# Shaping a minibinder against a Sporosarcina anti-sigma factor antagonist

The target is an anti-sigma factor antagonist from Sporosarcina, or possibly one domain of it. The site is a largely hydrophobic surface, formed mainly by helices and edged by loops and basic side chains. The structures here are models and the outcomes are computed, so read every effect on binding as a prediction.

Target sequence: MADIEILDNGILVATLRGELDNHKANRIRTQISASIFTGQVRAVIWNLEGLGFMDSAGIGLILGRMRDLAPTGGETLILNPSTTMEKIFNFSGLGPNIRHCTVDMAIGEIGGVLHEQ

Starting binder, 65 residues in three helices: EKLTDKEFIILFDLYVESYKEGLMSEKIFKKVKKILKKNLPEFLEKNGGKFPDEYYKLMKKFINN

Computed backbone of the complex, before any changes:
Amino acid sequence: MADIEILDNGILVATLRGELDNHKANRIRTQISASIFTGQVRAVIWNLEGLGFMDSAGIGLILGRMRDLAPTGGETLILNPSTTMEKIFNFSGLGPNIRHCTVDMAIGEIGGVLHEQ
Amino acid sequence: EKLTDKEFIILFDLYVESYKEGLMSEKIFKKVKKILKKNLPEFLEKNGGKFPDEYYKLMKKFINN
């Protein structure tokens, strides 16, 4: 399950709960990719609070959207992964993207960067 | 680094997907392969017969090559 919210400042917050099958992951991928490609979304926050487990489809979803953001230099934050998932994220090169904070704090971190133009 | 069985499976599946989709840098991809290769013998010993033969064949193909 995933809830997606796009804020007025171009930050997308994706809250992932429960298992993602390939159909759900593909639908979410398409929606987020379209929003990035049109310029509506310039940064993505993945809220994993309370999620104990994520399979490779979920991790691939995150990595693929980071690739989508790369041309604009868009930021990705991964919030509150479980210990197991944090270990896998570190092996996958995502360690620098991990934060242990609230969604509001993460929005503030990215918002500070986006406002400094 | 030592992996639990669950961690091994997640990382292996991601490794295969990353190969197909180009989701990891070459440096990260090689690091992941090395980790999987180090952990494969213990995984096979603990989990022999728990998964379809094709899955073990893929592990040997993608990790040992």
């Amino acid at each position: 399950m995933a809830d997606i919210e796009i804020l007025d400042n171009g930050i997308l917050v994706a809250t992932l709960r429960g298992e993602l099958d390939n159909h759900k992951a593909n639908r979410i991928r398409t929606q987020i990719s379209a929003s990035i490609f049109t310029g509506q979304v310039r940064a993505v926050i993945w809220n994993l609070e309370g999620l104990g487990f994520m399979d490779s489809a979920g991790i691939g979803l995150i990595l693929g959207r980071m690739r989508d953001l790369a041309p604009t230099g868009g930021e990705t934050l991964i919030l509150n992964p479980s210990t197991t998932m944090e270990k896998i994220f570190n092996f996958s090169g995502l360690g620098p993207n991990i934060r242990h904070c609230t969604v509001d704090m993460a929005i503030g971190e990215i918002g500070g960067v986006l406002h400094e133009q | 680094e030592k992996l639990t069985d669950k961690e091994f499976i997640i990382l292996f599946d991601l490794y295969v997907e990353s190969y197909k989709e180009g989701l990891m840098s070459e440096k990260i991809f090689k690091k992941v392969k090395k980790i999987l290769k180090k952990n494969l013998p213990e995984f096979l010993e603990k989990n022999g017969g728990k998964f379809p033969d094709e899955y073990y064949k893929l592990m040997k193909k993608f990790i040992n090559n």

At the outset, the binder's helix 1 lays Ile10, Leu11 and Leu14 across the target's Phe53, Ile59, Leu63, Ile88 and Phe91. The following loop and helix 2 add contacts with the target's Leu63, Phe91 and Ser92. Each round makes substitutions in the reference, meaning the best binder so far, and is judged against it.

## Helix 1 and the loop beyond it

Round 1 is K6Q/E17R/D53K. Lys6 rests on the target's Phe53, while Glu17 in helix 1 and Asp53 in helix 3 have no lasting contact. The prediction is that binding goes up, and this becomes the reference. Gln6 keeps the Phe53 contact, and Lys53 stays clear. Arg17 now hydrogen-bonds to the target's Asn22 and Ser56 backbone and packs against its Ser56 and Ala57. Arginine's reach and multiple donors make it the likeliest contributor, though it is not tested alone.

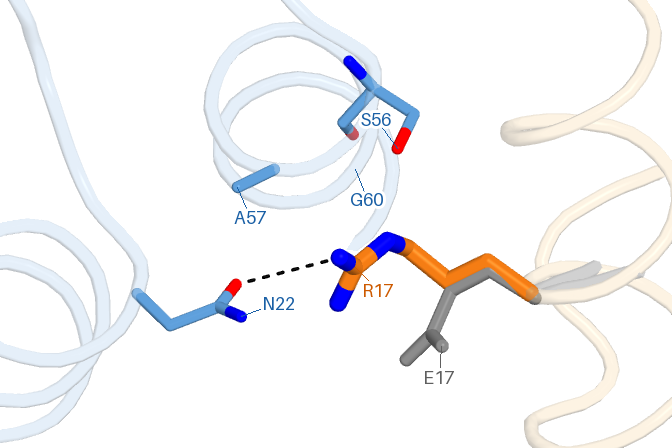
E17R beside the target's Asn22, Ser56 and Ala57, with the old side chain gray, the new one orange and target residues blue. Only one of the repeated predictions is pictured each time, with dashes for its possible hydrogen bonds; the text counts only contacts that most of the models share.

Round 2, R17T/I35Y, replaces that arginine and a helix 2 isoleucine lying on the target's Phe91. Relative to the reference, it is predicted to bind worse. Tyr35 still meets Phe91, but Thr17 only grazes the target's Ser56, apparently too short for the hydrogen bonds. Contacts also rearrange near the binder's N-terminus, where Lys2 loses its backbone bond to the target's Lys87.

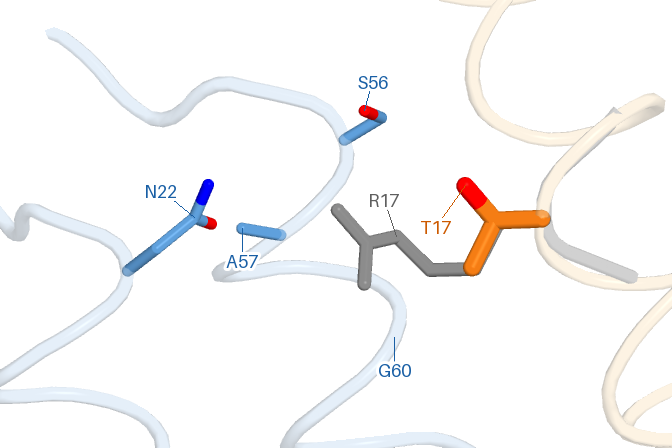
R17T with the target's Asn22, Ser56 and Ala57.

Round 3 is E21W/I28L. Glu21 bonds through its backbone to the target's Arg67, and Ile28 in helix 2 sits on the target's Ser92 and Gly93. Predicted binding deteriorates sharply, and no reliable complex emerges. Losing an acid near Arg67, adding a bulky ring or changing the branching at position 28 could each be responsible.

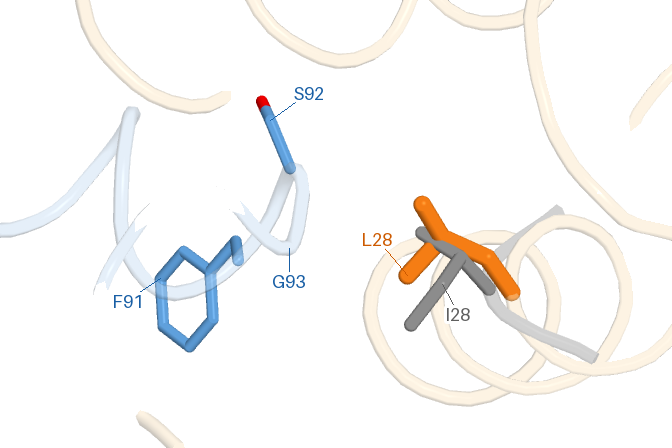
I28L with the target's Phe91, Ser92 and Gly93.

Round 4, E7K/R17L/E21D, alters the salt bridge from Glu7 to the target's Lys87, the Arg17 hydrogen bonds and the residue meeting the target's Arg67. With these substitutions, the binder likely ranks far below the reference. Its placement is uncertain, but Lys7 would face a like charge, and a leucine side chain cannot hydrogen-bond.

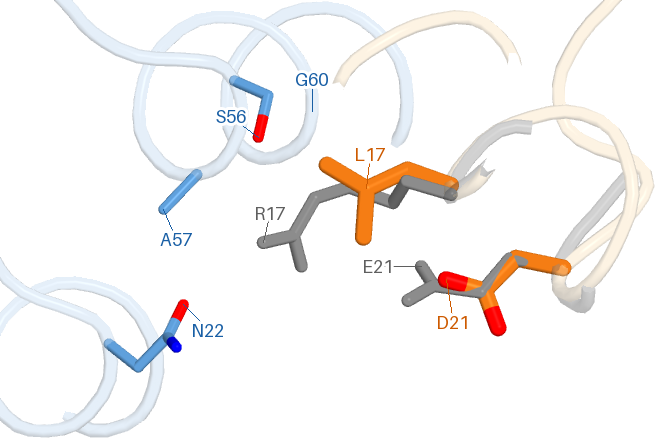
R17L and E21D, laid onto the earlier pose, with the target's Asn22, Ser56 and Ala57.

Round 5, Q6G/E7D/R17N, shortens the side chains that reach the target's Phe53, Lys87 and Asn22, respectively. Modelling suggests that this severely hinders recognition, leaving no dependable pose. Reduced reach is a plausible cause, and glycine may also loosen helix 1.

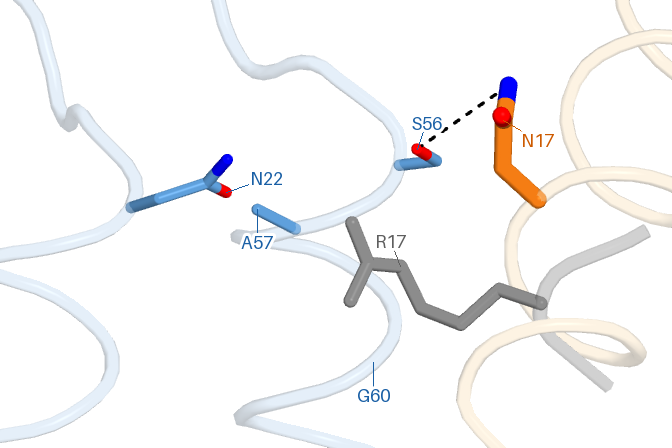
R17N with the target's Asn22, Ser56 and Ala57.

Round 6 is K2S/D13T/L23I. The Lys2 backbone bonds to the target's Lys87, Asp13 brushes its Ser56, and Leu23, in the loop after helix 1, lies against its Leu63. The call is a steep drop in predicted binding, with no convincing docking. Isoleucine branches closer to the backbone than leucine and may fit poorly, but the other substitutions could equally be to blame.

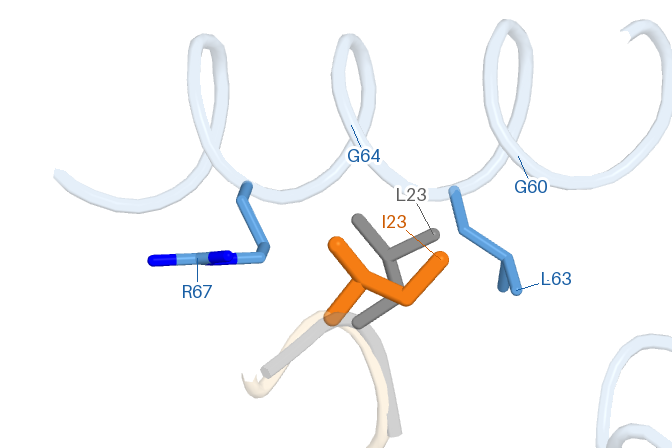
L23I with the target's Gly60, Leu63 and Arg67.

## The periphery and the N-terminus

Round 7, S18A/F62T, changes residues in helices 1 and 3 that have no persistent contact with the target. It is expected to bind better than the reference, and it is carried forward. Neither new residue engages the target, and Met24 even loses its contact with the target's Leu63. Alanine may stabilize helix 1, but the contacts do not explain the gain.

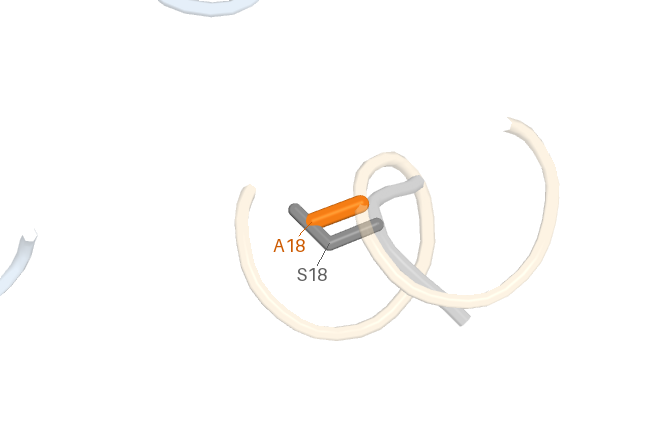
S18A, with no target residue close enough to be drawn.

Round 8 is E1N/K57D. Glu1 skims the target's Phe91, and Lys57 in helix 3 is out of contact. Computed binding holds about steady, so the reference stays. Asn1 settles onto Phe91 and Asp57 touches nothing, suggesting that extra packing from the chain's tip is worth little.

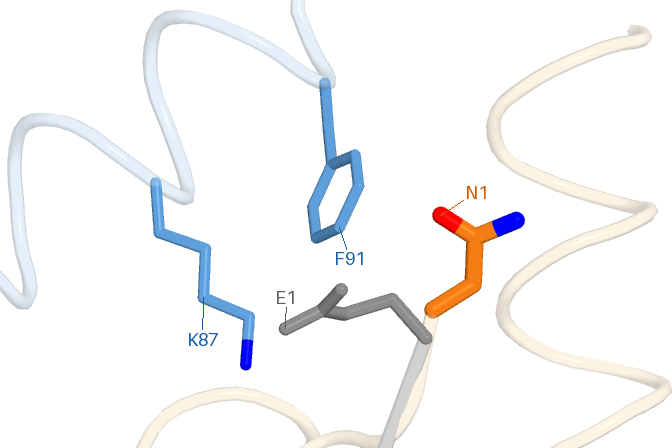
E1N with the target's Lys87 and Phe91.

Round 9, E1N/Y19E/P52S, combines the same terminal change with two at noncontacting positions, in helix 1 and a loop. The binder likely ranks alongside the reference, which is retained. Asn1 only skims the target's Phe91, and Glu19 and Ser52 stay off the interface, consistent with the lack of change.

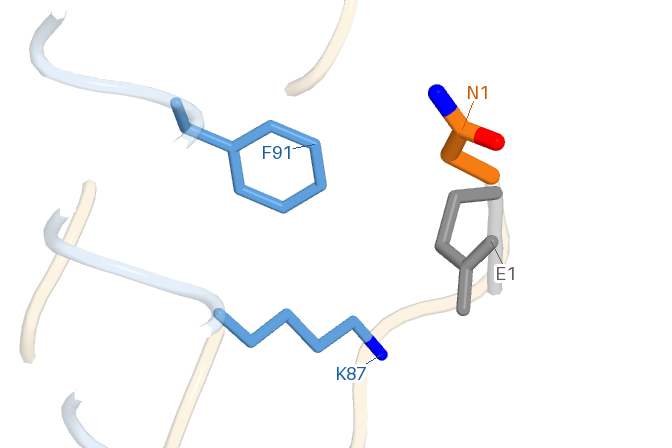
E1N beside the target's Lys87 and Phe91.

Round 10 is E1N/M59I/N65S, where Met59 in helix 3 and the terminal Asn65 make no steady target contact. The model suggests that this hinders recognition. Asn1 packs against the target's Phe91, as in round 8, and the other two remain uninvolved. The contacts offer no explanation, though Ile59 might disturb the binder's own packing.

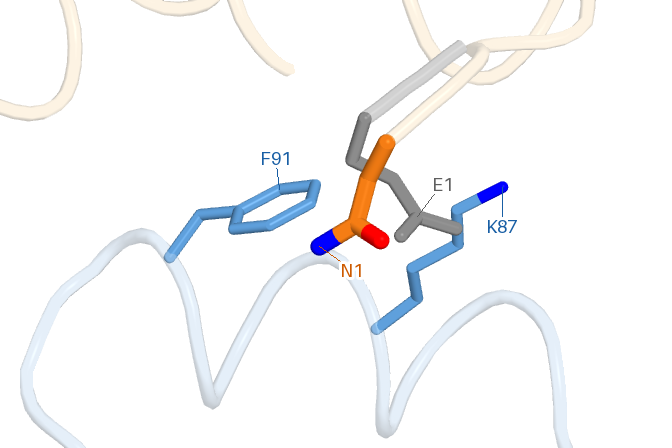
E1N near the target's Lys87 and Phe91.

## The hydrophobic face and its rim

Round 11 is L14A/L23S/I35K. Leu14 covers the target's Ile59, Leu23 its Gly60 and Leu63, and Ile35 its Phe91. Here the predicted binding is far down, with no credible complex. Three greasy side chains become small, polar or charged, which presumably removes much of the burial holding the partners together.

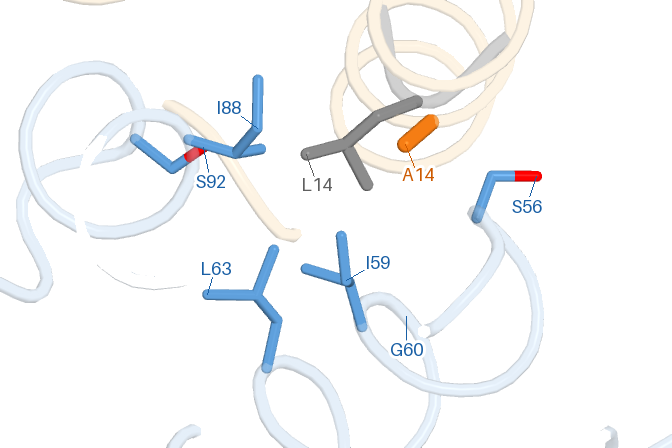
L14A, laid onto the earlier pose, with the target's Ile59, Leu63 and Ile88.

Round 12, E1M/K2W/L3K, rewrites the N-terminus, where Glu1 grazes the target's Phe91, Lys2 bonds to its Lys87 and Leu3 packs against the Phe91 ring. Compared with the reference, it is predicted to bind much worse. No pose can be trusted, but Lys3 would trade a hydrophobic contact for a positive charge near Lys87.

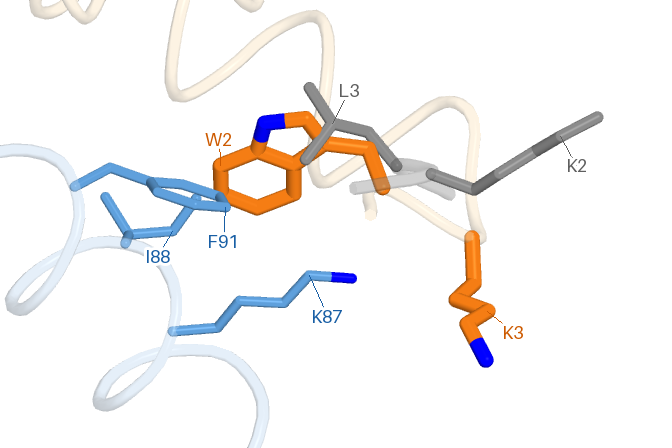
K2W and L3K, laid onto the earlier pose, with the target's Lys87, Ile88 and Phe91.

Round 13 is D13F/R17Q/L23Y. Asp13 lightly touches the target's Ser56, Arg17 bonds to its Asn22 and Ser56, and Leu23 covers its Gly60 and Leu63. Modelled binding deteriorates greatly, and the pose shifts. Phe13 finds the target's Phe53, Asp55 and Ser56, while Tyr23 meets its Leu63 and Met66. Gln17 bonds to Ser56 but misses Asn22. Leu3 leaves the target's Phe91, and the Gly22 backbone releases its Arg67. The new rings may lever the binder out of its seat, costing more than they add.

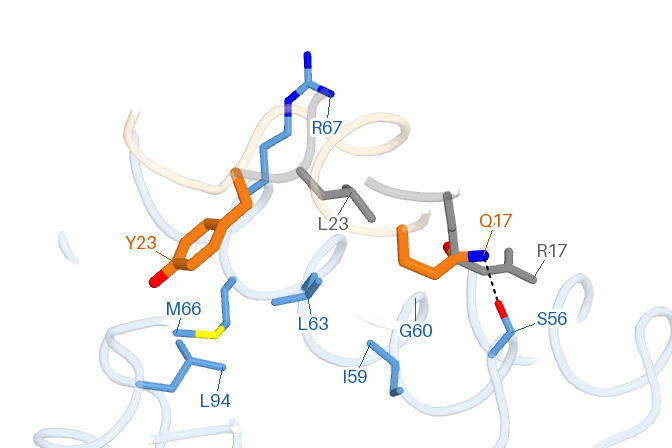
R17Q and L23Y with the target's Ser56, Gly60, Leu63 and Met66.

## Helix 2 and its neighbors

Round 14, E1N/K38G, changes the glutamate grazing the target's Phe91 and a noncontacting helix 2 lysine. With this pair, the binder likely ranks level with the reference, which stays. Asn1 packs on Phe91, again without evident benefit, and Gly38 remains off the interface.

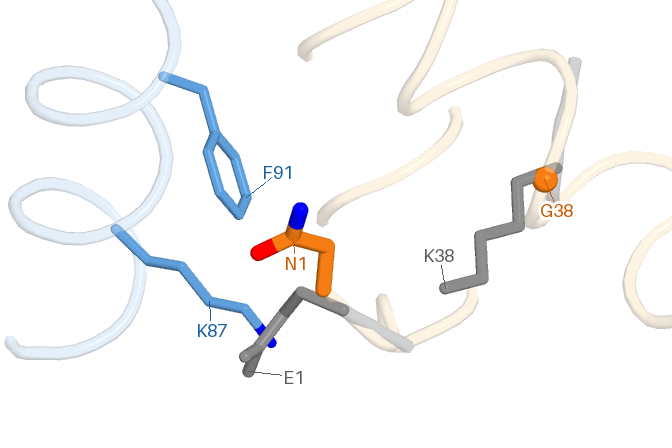
E1N and K38G with the target's Lys87 and Phe91.

Round 15 is Q6I/G22E/V32W. Gln6 lies on the target's Phe53, the Gly22 backbone bonds to its Arg67, and Val32 just reaches its Phe91. Our model suggests weaker recognition. Trp32 packs against the target's Phe91 and Ser92 and hydrogen-bonds to both, and Glu22 keeps the backbone bond. However, Ile6 scarcely reaches Phe53, and Glu7 loses the target's Ile88. Those losses, or strain from replacing a loop glycine, may outweigh the additions.

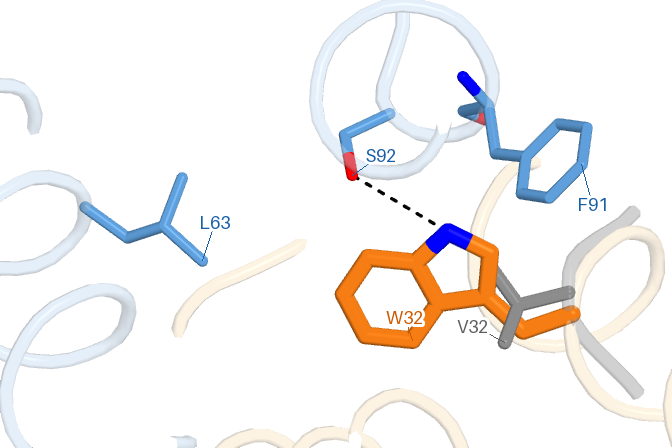
V32W with the target's Leu63, Phe91 and Ser92.

Round 16 is E1D/L23N/K31R. Glu1 and Lys31 have only glancing contacts around the target's Phe91, while Leu23 sits on its Gly60 and Leu63. The prediction is that binding falls steeply, without a well-defined complex. Polar Asn23 on a nonpolar patch is the main suspect, since the other two substitutions are conservative.

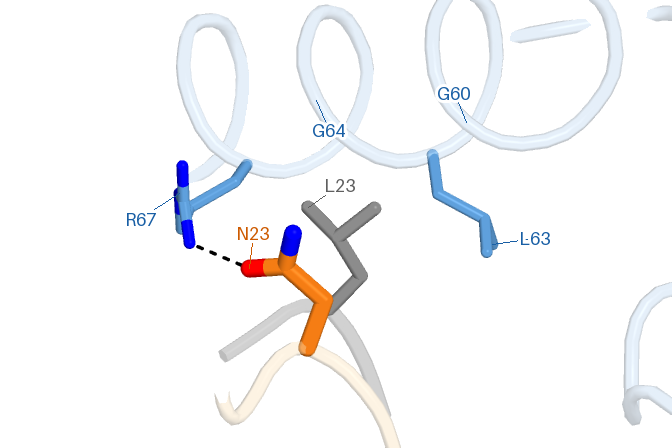
L23N with the target's Gly60, Leu63 and Arg67.

Round 17, E1N/K27E/F29M, changes the glutamate brushing the target's Phe91 and two helix 2 residues without steady contacts. Relative to the reference, it is predicted to bind better, and it takes over. Asn1 remains marginal and Glu27 and Met29 stay clear, but Met24 regains the target's Leu63. E1N has brought no gain in other combinations, so an indirect effect through helix 2 seems more likely.

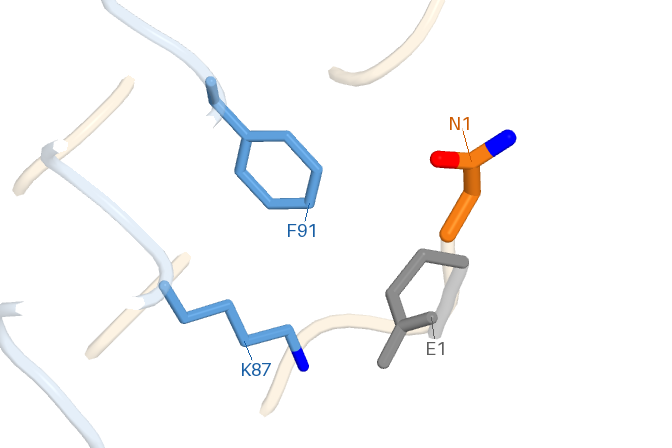
E1N alongside the target's Lys87 and Phe91.

Round 18 is E7D/R17M/M24L. Glu7 pairs with the target's Lys87, Arg17 bonds to its Asn22 and Ser56, and Met24 spans its Leu63 and Ser92. Predicted binding deteriorates. Asp7 preserves the salt bridge, but Met17 merely packs against Ser56 and Leu24 reaches only Leu63. Lys2 also loses its bond to Lys87, and Leu23 its contact with the target's Gly60. The missing arginine hydrogen bonds are probably part of the cost.

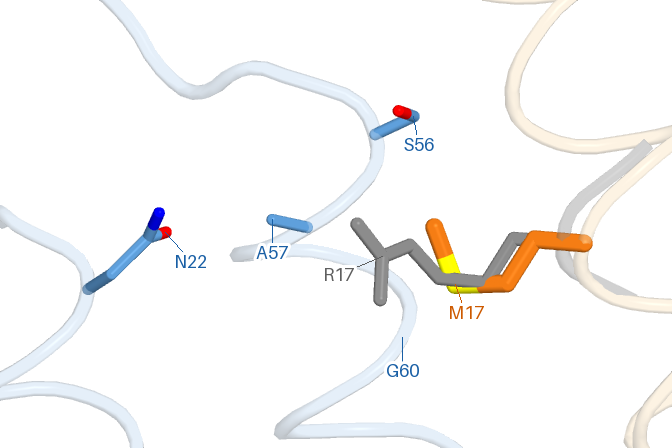
R17M with the target's Asn22, Ser56 and Ala57.

## What the target asks of a binder

The best design is that of round 17, carrying E1N/K6Q/E17R/S18A/K27E/F29M/D53K/F62T. It is predicted to bind far better than the start, with a confidently modelled interface.

Final binder: NKLTDQEFIILFDLYVRAYKEGLMSEEIMKKVKKILKKNLPEFLEKNGGKFPKEYYKLMKKTINN

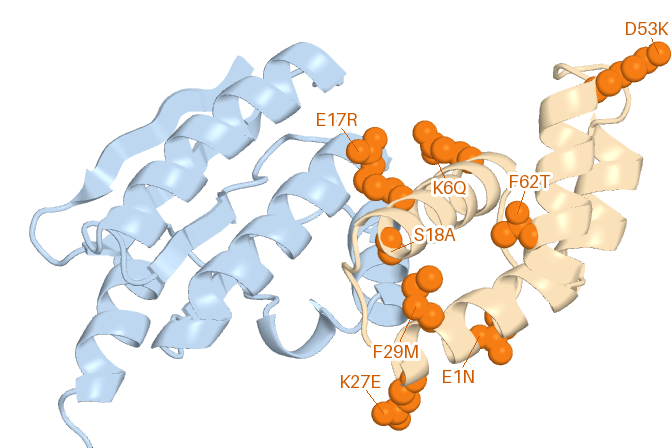
The final complex, with the target pale blue, the binder pale orange and side chains that differ from the start as orange spheres.

The predictions favor an aliphatic face. Leu3, Leu11 and Ile35 gather around the target's Phe91, Ile10 covers its Phe53 and Ile88, and Leu14 meets its Ile59. Leu23, Met24 and Ile28 extend the face over the target's Gly60, Leu63 and Ser92. Every variant replacing Leu23 is predicted to bind far worse, though each carries other substitutions.

At the rim, the predictions favor a long hydrogen-bond donor, Arg17, for the target's Asn22 and Ser56, an acid at position 7 for its Lys87, and Gln6 against its Phe53. The backbone at position 2 bonds to the target's Lys87, and at positions 21 and 22 to its Arg67.

Because substitutions come in groups, the cautions are inferences. The models argue against replacing Arg17, putting small or polar residues in the hydrophobic face, placing positive charge beside the target's Lys87, and crowding the interface with large aromatics merely to add contacts.